The target is the N-terminal domain-containing protein of the dual-specificity RNA methyltransferase RlmN, from marine sediment metagenome.

Target sequence: MIIQKEDIKNFTLNELQEEVKNLGVEKYRATQLFDLLYKKGIEDFREMLSLPASFRGLLQENYYINKIELANLSA

Starting antibody Fv, heavy and light chains, each numbered sequentially from its first residue: VH: QVQLQQPGAELVMPGASVKLSCKASGYKSTRLIFHWVKQRPGEGLEWIGEIALENGVTNDNQKFKGKATLTVDKSSSTAYMQLSSLTSEDSAVYYCARTYGRSVATYRMDYWGQGTSVTVSS VL: DIQMTQSPSSLSASLGGKVTITCKASQDLGERLAWYQHKPGKGPRLLIHYAEVRHPGIPSRFSGSGSGRDYSFSISNLEPVDIATYYCLQYESPATFGAGTKLELK

Every structure and outcome here is computed, with designs ranked by how convincing their predicted interfaces look; nothing has been measured.

Trial 1 combines heavy-chain V57M in CDR-H2, heavy-chain S103L in CDR-H3 and light-chain P56I in CDR-L2. The starting design's predicted placement on the target is too uncertain to say what the three old residues touch. The trio ranks worse, so the starting design remains the current lead. The variant's placement is just as unclear. All three swaps bring in larger or more flexible greasy side chains, but no contact explains the result.

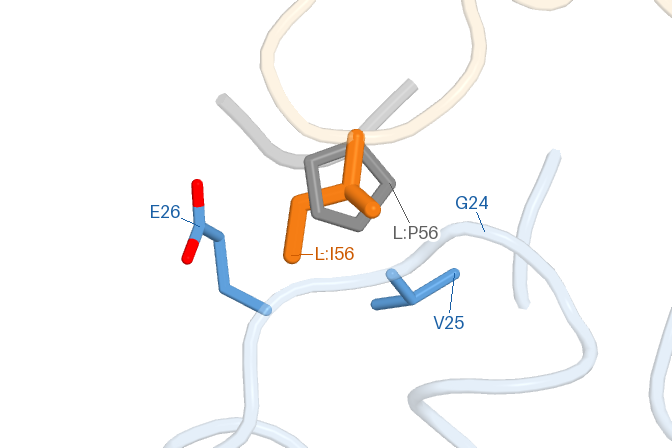
Light-chain P56I, with the old side chain in gray, the new one in orange and target residues G24, V25 and E26 in blue. Throughout, dashed lines are the polar contacts of just the one model drawn; the text counts only contacts that most of the models share.

Trial 2 pairs heavy-chain L32Y in CDR-H1 with light-chain H55F in CDR-L2. Again, the old contacts cannot be read with any trust. This pair ranks better and becomes the current lead, now with a readable interface. Light-chain F55 lies against the target's G24, where a flat aromatic ring probably suits a residue with no side chain. Heavy-chain Y32 has no lasting contact yet, and the trial cannot divide the credit between the two.

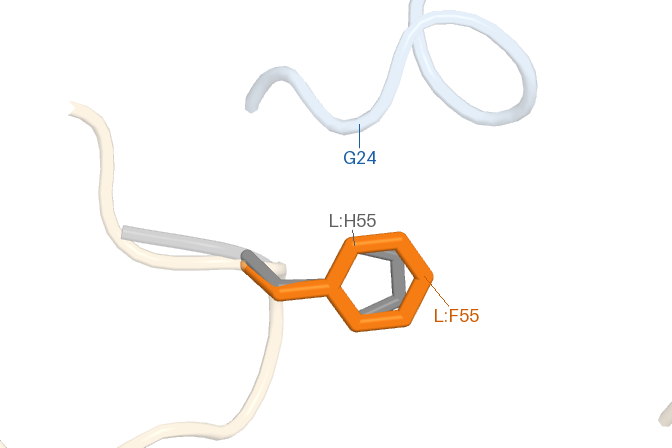
Light-chain H55F beside target residue G24.

Trial 3 makes three swaps: heavy-chain Y100H in CDR-H3, light-chain R32Q in CDR-L1 and light-chain Y50D in CDR-L2. In the current lead, Y100 hydrogen-bonds to the target's E19 and packs against E19 and N22, R32 forms a salt bridge with the target's E61, and Y50 rests on the target's S54. Predicted binding is much weaker, and the current lead stays. The interface becomes too uncertain to read. The likely cost lies in giving up a salt bridge and two tyrosine contacts together, though the shares cannot be separated.

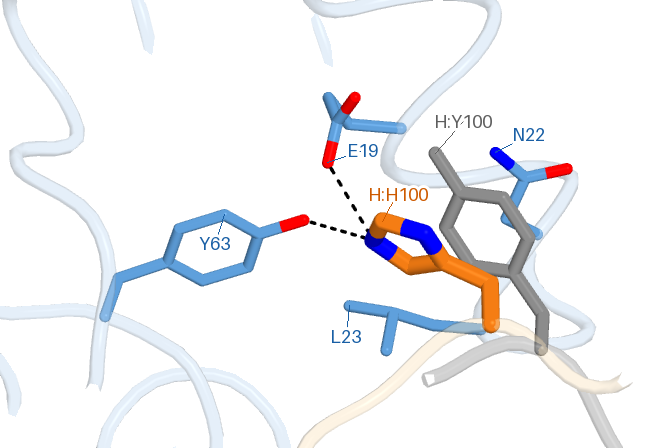
Heavy-chain Y100H with target residues E19, N22, L23 and Y63.

Trial 4 is a single swap, heavy-chain T106D in CDR-H3. T106 has no lasting contact with the target. Even so, the modelled interaction gets weaker, and D106 is not kept. The new placement is unclear, so contacts offer no direct explanation. One plausible reason is charge: this loop faces a surface with several glutamates, a poor setting for another negative side chain.

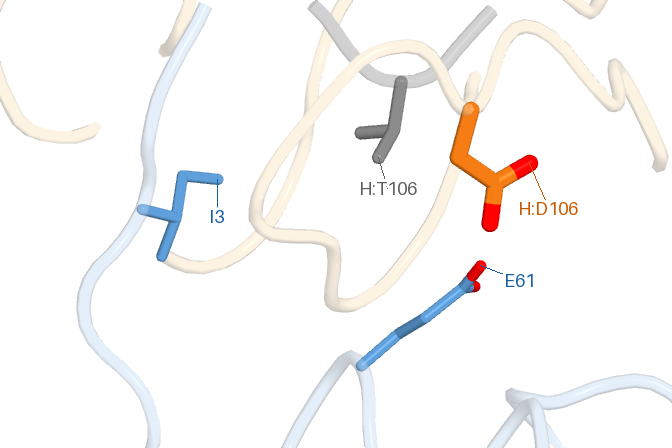
Heavy-chain T106D with target residues I3 and E61.

Trial 5 joins heavy-chain R102H and D110S, both in CDR-H3, with light-chain Y50W in CDR-L2. R102 forms a salt bridge with the target's E6, D110 only grazes the target's N22, and Y50 sits on S54. The combination ranks far worse, leaving the current lead in place. No new contact can be trusted. Histidine is shorter than arginine and usually carries less positive charge, so a weakened pairing with E6 may contribute, but Y50W and D110S are equally open to suspicion.

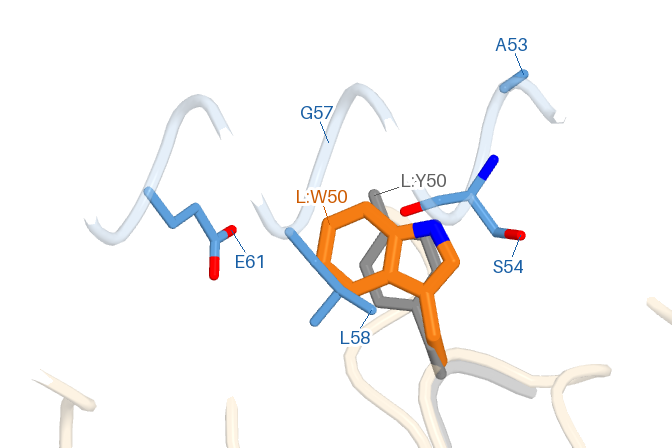
Light-chain Y50W with target residues A53, S54, G57, L58 and E61.

Trial 6 changes only light-chain V53 in CDR-L2, to leucine. V53 has slight contact with the target's G24 and S54. With V53L, predicted binding is stronger, and because the swap stands alone, the gain belongs to it. L53 becomes the current lead's residue. It packs more firmly on S54, while neighboring light-chain Y50 gains a hydrogen bond to E61 and light-chain E52 gains both packing and a hydrogen bond at S54. Leucine's extra length probably helps it reach the surface.

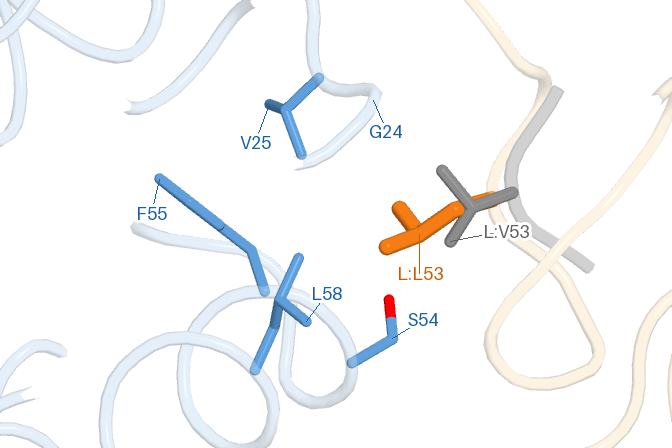
Light-chain V53L with target residues G24, V25, S54, F55 and L58.

Trial 7 brings together heavy-chain I33L in CDR-H1, heavy-chain L53P in CDR-H2 and light-chain E52D in CDR-L2. The two heavy-chain residues have no lasting target contact; E52 packs on S54 and hydrogen-bonds to it. The trio ranks better and is carried forward as the current lead. D52 keeps the hydrogen bond but loses the packing, and L33 and P53 still make no steady contact. Elsewhere on the heavy chain, Y32 gains a hydrogen bond to the target's N22, Y100 reaches L23, and R108 bonds to the backbone of N22, while Y27 leaves N22 and R31 loses its salt bridge with E6. A shift in how the heavy chain sits may explain the gain, but no single swap can claim it.

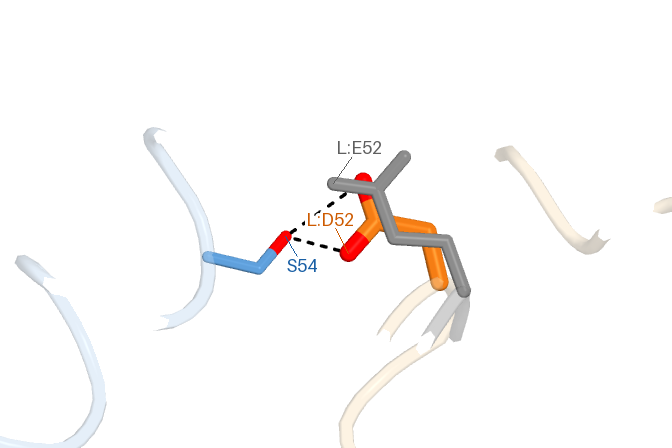
Light-chain E52D with target residue S54.

Trial 8 swaps two basic residues of CDR-H1, heavy-chain K28N and R31N. K28 has no lasting contact, and R31 brushes the target's E19. The pair ranks far worse, and the current lead is unchanged. The interface can no longer be read. Two positive charges disappear near an acidic surface, which may hurt, but this trial does not show which loss matters.

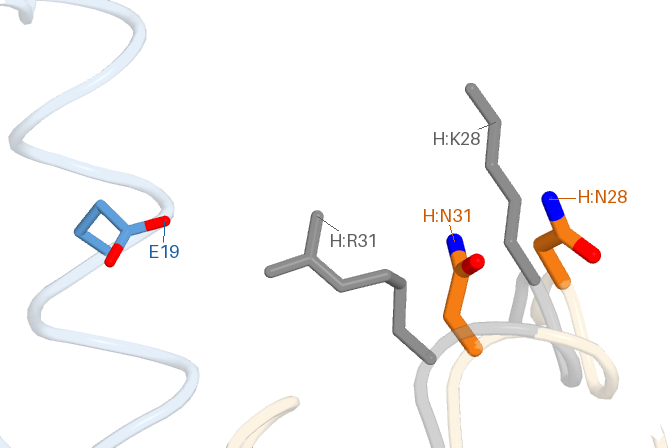
Heavy-chain K28N and R31N near target residue E19, with the variant laid onto the earlier design's pose.

Trial 9 pairs heavy-chain V104Y in CDR-H3 with light-chain P94G in CDR-L3. V104 lightly touches the target's I3 and E61, while P94 touches nothing steadily. The modelled interaction stays about level, so neither swap is kept. Y104 does find new partners, packing on L23 and L58 and hydrogen-bonding to the backbone of L23, and heavy-chain R102 now lies on the target's Y63. G94 adds no steady contact. The extra contacts bring no clear advantage in this pairing, and the structure does not say why.

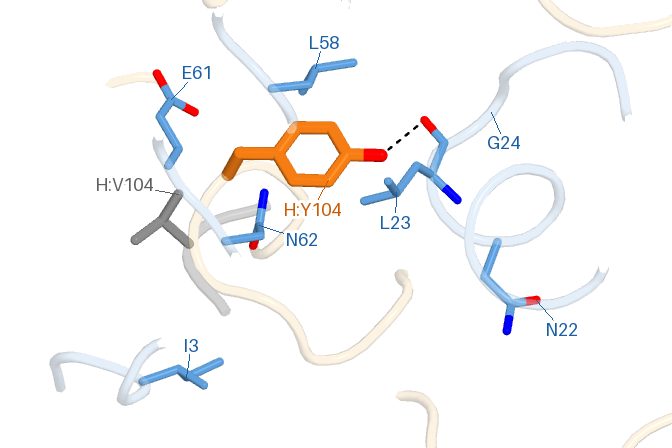
Heavy-chain V104Y with target residues I3, N22, L23, G24, L58, E61 and N62.

Trial 10 combines heavy-chain R31N in CDR-H1 with heavy-chain T99S at the start of CDR-H3. R31 again has only slight contact with E19, and T99 has none that lasts. This time predicted binding is stronger, and both swaps enter the current lead. Neither new residue holds the target steadily, and light-chain Y50 even loses its hydrogen bond to E61, so the contacts do not explain the gain. The result does show that R31's charge is dispensable in this setting. That shifts suspicion for trial 8 toward K28N, although T99S also separates the two trials.

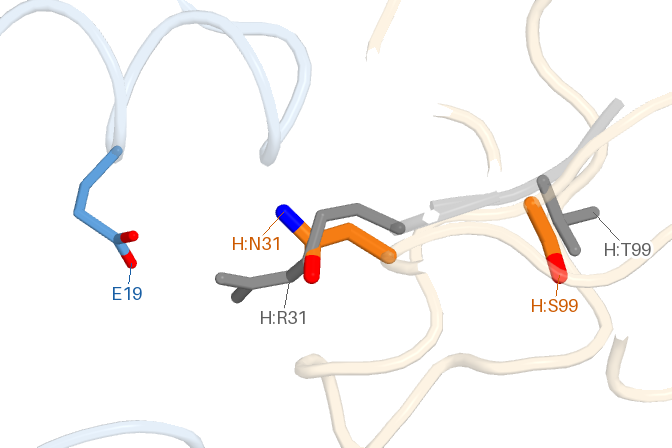
Heavy-chain R31N and T99S with target residue E19.

Trial 11 joins heavy-chain G101I and S103Y in CDR-H3 with light-chain R32N in CDR-L1. G101 lightly touches I3, S103 hydrogen-bonds to the target's N62, and R32 holds its salt bridge with E61. The trio ranks worse and is dropped. I101 does no more than G101 did. Y103 trades the bond to N62 for packing on L23 and L58, and N32 merely grazes E61. Asparagine has no charge to pair with glutamate, a likely part of the loss, though the other two swaps may share it.

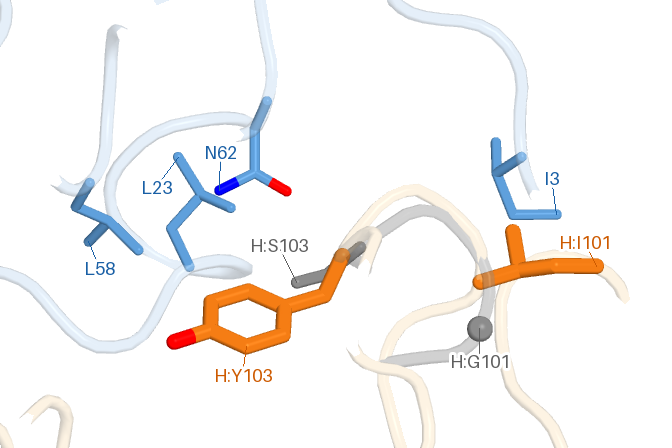
Heavy-chain G101I and S103Y with target residues I3, L23, L58 and N62.

Trial 12 tests heavy-chain S103T and V104N in CDR-H3 with light-chain L53Y in CDR-L2. S103 hydrogen-bonds to N62; V104 packs on E61 and bonds to N62 through its backbone; L53 packs on S54. The result is close to a tie, and the current lead stays. Y53 spreads over V25, P52, S54 and F55 of the target and hydrogen-bonds to E26 and R29. T103 packs on L23 and N62, and N104 adds a hydrogen bond to E61. Meanwhile heavy-chain Y100 loses its bond to E19 and its packing on L23, and R108 loses its bond to the backbone of N22. Losses in CDR-H3 may offset the gains.

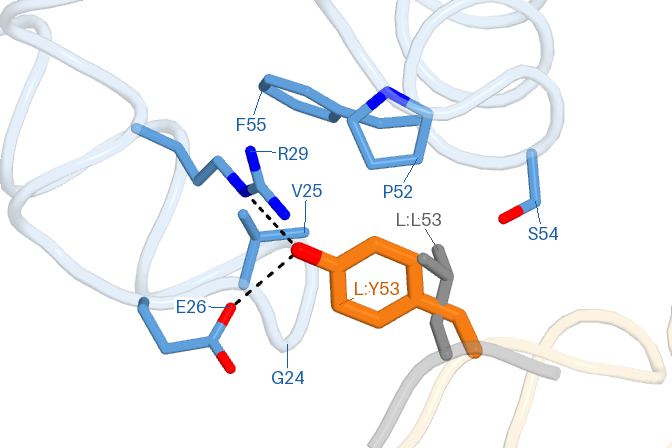
Light-chain L53Y with target residues G24, V25, E26, R29, P52, S54 and F55.

Trial 13 makes three CDR-H3 swaps in the heavy chain, V104Y, A105S and Y107G. V104 starts with its packing on E61 and backbone bond to N62; A105 and Y107 have no steady contact. The trio ranks better and becomes the current lead. Y104 now packs on the target's I2 and E61, and its backbone bonds to the backbone of M1. R102 gains packing on L23 and a hydrogen bond to Y63, and Y100 packs on E19, while R108 gives up its bonds to the backbones of N22 and L23. The larger aromatic side chain at 104 probably helps cover the target's first residues, but V104Y only tied in trial 9, so its new neighbors may matter too.

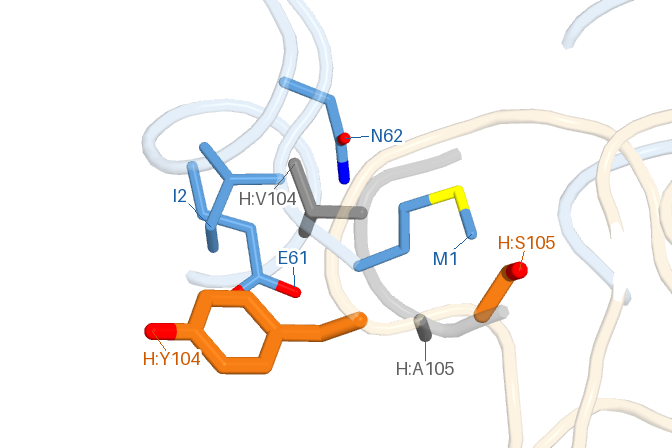
Heavy-chain V104Y and A105S with target residues M1, I2, E61 and N62.

Trial 14 combines heavy-chain R108W in CDR-H3, light-chain R32H in CDR-L1 and light-chain H49F in the framework. R108 packs on L23, R32 keeps its salt bridge with E61, and H49 packs on G24 and hydrogen-bonds to its backbone. The modelled interaction gets weaker, and all three swaps are left behind. W108 covers L23 and L58, H32 has only a hydrogen bond to E61, and F49 packs on L23 and G24 but cannot replace the histidine's hydrogen bond. More greasy contact seems not to repay the lost polar ones, with blame still shared.

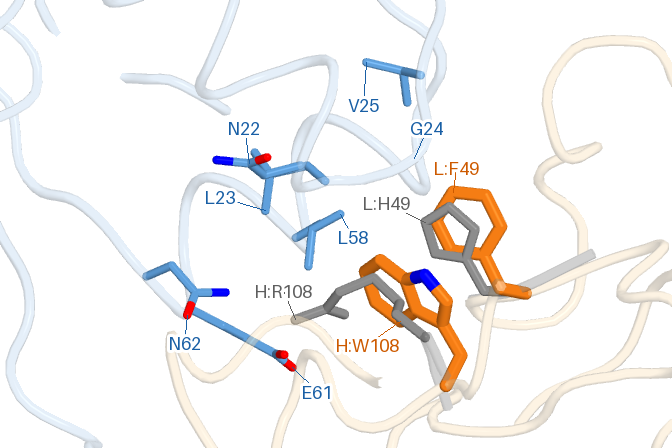
Heavy-chain R108W and light-chain H49F with target residues N22, L23, G24, V25, L58, E61 and N62.

Trial 15 takes position 108 alone, with heavy-chain R108F. R108 still packs on L23. The variant ranks worse, so arginine remains. F108 only skims L23 and G24, and nearby R102 loses both its packing on L23 and its hydrogen bond to Y63. New hydrogen bonds from S103 to N62 and from S105 to E61 do not make up for this. Phenylalanine lacks arginine's positive charge, which may count on so acidic a surface.

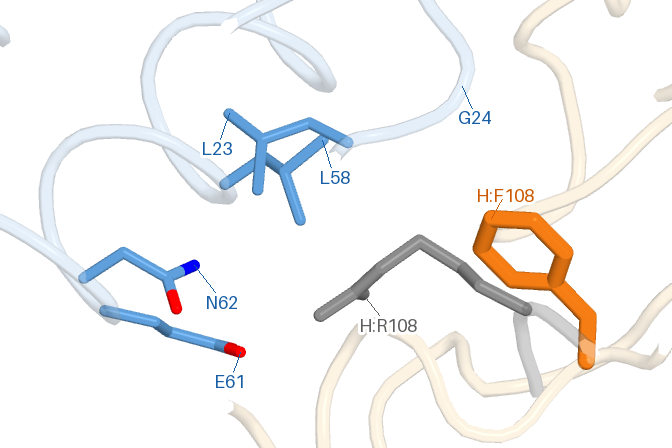
Heavy-chain R108F with target residues L23, G24, L58, E61 and N62.

Trial 16 is heavy-chain Y100F, which removes just a hydroxyl group in CDR-H3. Y100 hydrogen-bonds to E19 and packs on E19 and N22. Predicted binding is essentially unchanged, and Y100 stays in the current lead. F100 loses the hydrogen bond but keeps the packing and adds L23, while Y104 lets go of E61. The aromatic ring seems to matter more here than the hydroxyl.

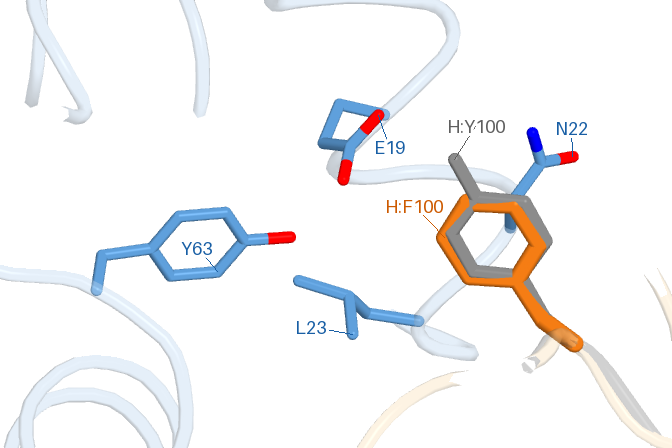
Heavy-chain Y100F with target residues E19, N22, L23 and Y63.

Trial 17 pairs heavy-chain G101N in CDR-H3 with light-chain F55Q in CDR-L2. G101 makes slight contact with I3, and F55 packs on G24. The pair ranks about level with the current lead, which is kept. N101 touches I3 as lightly as glycine did, and Q55 has a looser hold on G24. That weaker contact appears to cost little, at least alongside G101N.

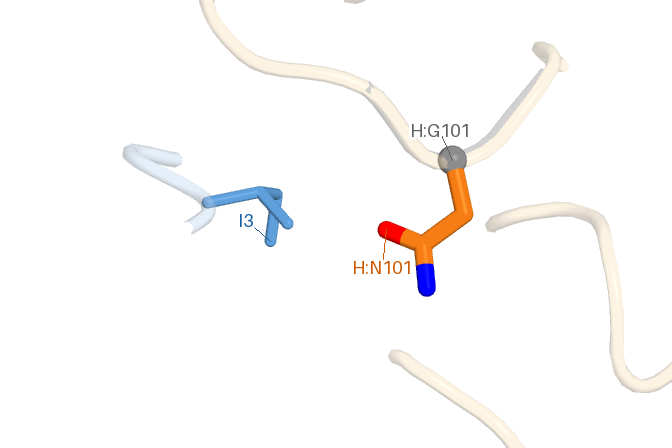
Heavy-chain G101N with target residue I3.

The overall best is therefore the lead from trial 13, which ranks far better than the starting design and has a confidently predicted interface. It carries heavy-chain R31N, L32Y, I33L, L53P, T99S, V104Y, A105S and Y107G, and light-chain E52D, V53L and H55F.

Final design, heavy and light chains: VH: QVQLQQPGAELVMPGASVKLSCKASGYKSTNYLFHWVKQRPGEGLEWIGEIAPENGVTNDNQKFKGKATLTVDKSSSTAYMQLSSLTSEDSAVYYCARSYGRSYSTGRMDYWGQGTSVTVSS VL: DIQMTQSPSSLSASLGGKVTITCKASQDLGERLAWYQHKPGKGPRLLIHYADLRFPGIPSRFSGSGSGRDYSFSISNLEPVDIATYYCLQYESPATFGAGTKLELK

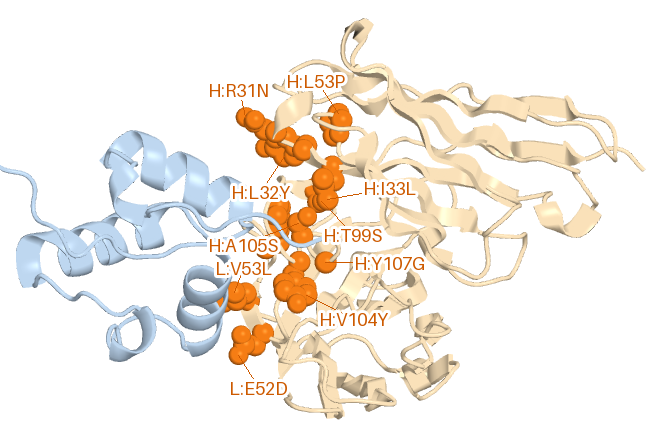
The whole final complex, with the target in pale blue, the binder in pale orange and side chains that differ from the start as orange spheres.

The predictions favor a binder that answers this target's glutamates with positive charge and covers its small and greasy patches with well-fitted side chains. In the final model, heavy-chain R102 pairs with E6 and E19, and light-chain R32 pairs with E61. Every replacement tried at these two positions falls in a losing combination, so keeping both arginines is sensible, though neither is tested alone. Heavy-chain R108 has firmer support, since phenylalanine loses there by itself. Aspartate at heavy-chain 106 also loses alone and is best avoided. Asparagine is acceptable at heavy-chain 31 alongside S99, while K28 is safer left as it is.

Heavy-chain 100 wants an aromatic ring, with tyrosine and phenylalanine about equal. Tyrosine at 104 looks useful beside S105 and G107, where it helps cover M1 and I2. Position 103 favors a small polar residue: serine serves well and threonine ties in company, while leucine and tyrosine appear only in losing sets.

On the light chain, leucine at 53 is the clearest gain, and tyrosine's wider contacts there bring no further advantage in combination. Y50 is worth keeping over S54, G57 and L58, because both aspartate and tryptophan appear in sharp losses. D52 bonds to S54, and H49 offers G24 a hydrogen bond that phenylalanine cannot. F55 suits G24, but glutamine nearly matches it, so that position looks forgiving. The broader caution is that added contacts alone do not reliably improve the predicted binding; they need to come without disturbing the charged and polar partners already in place.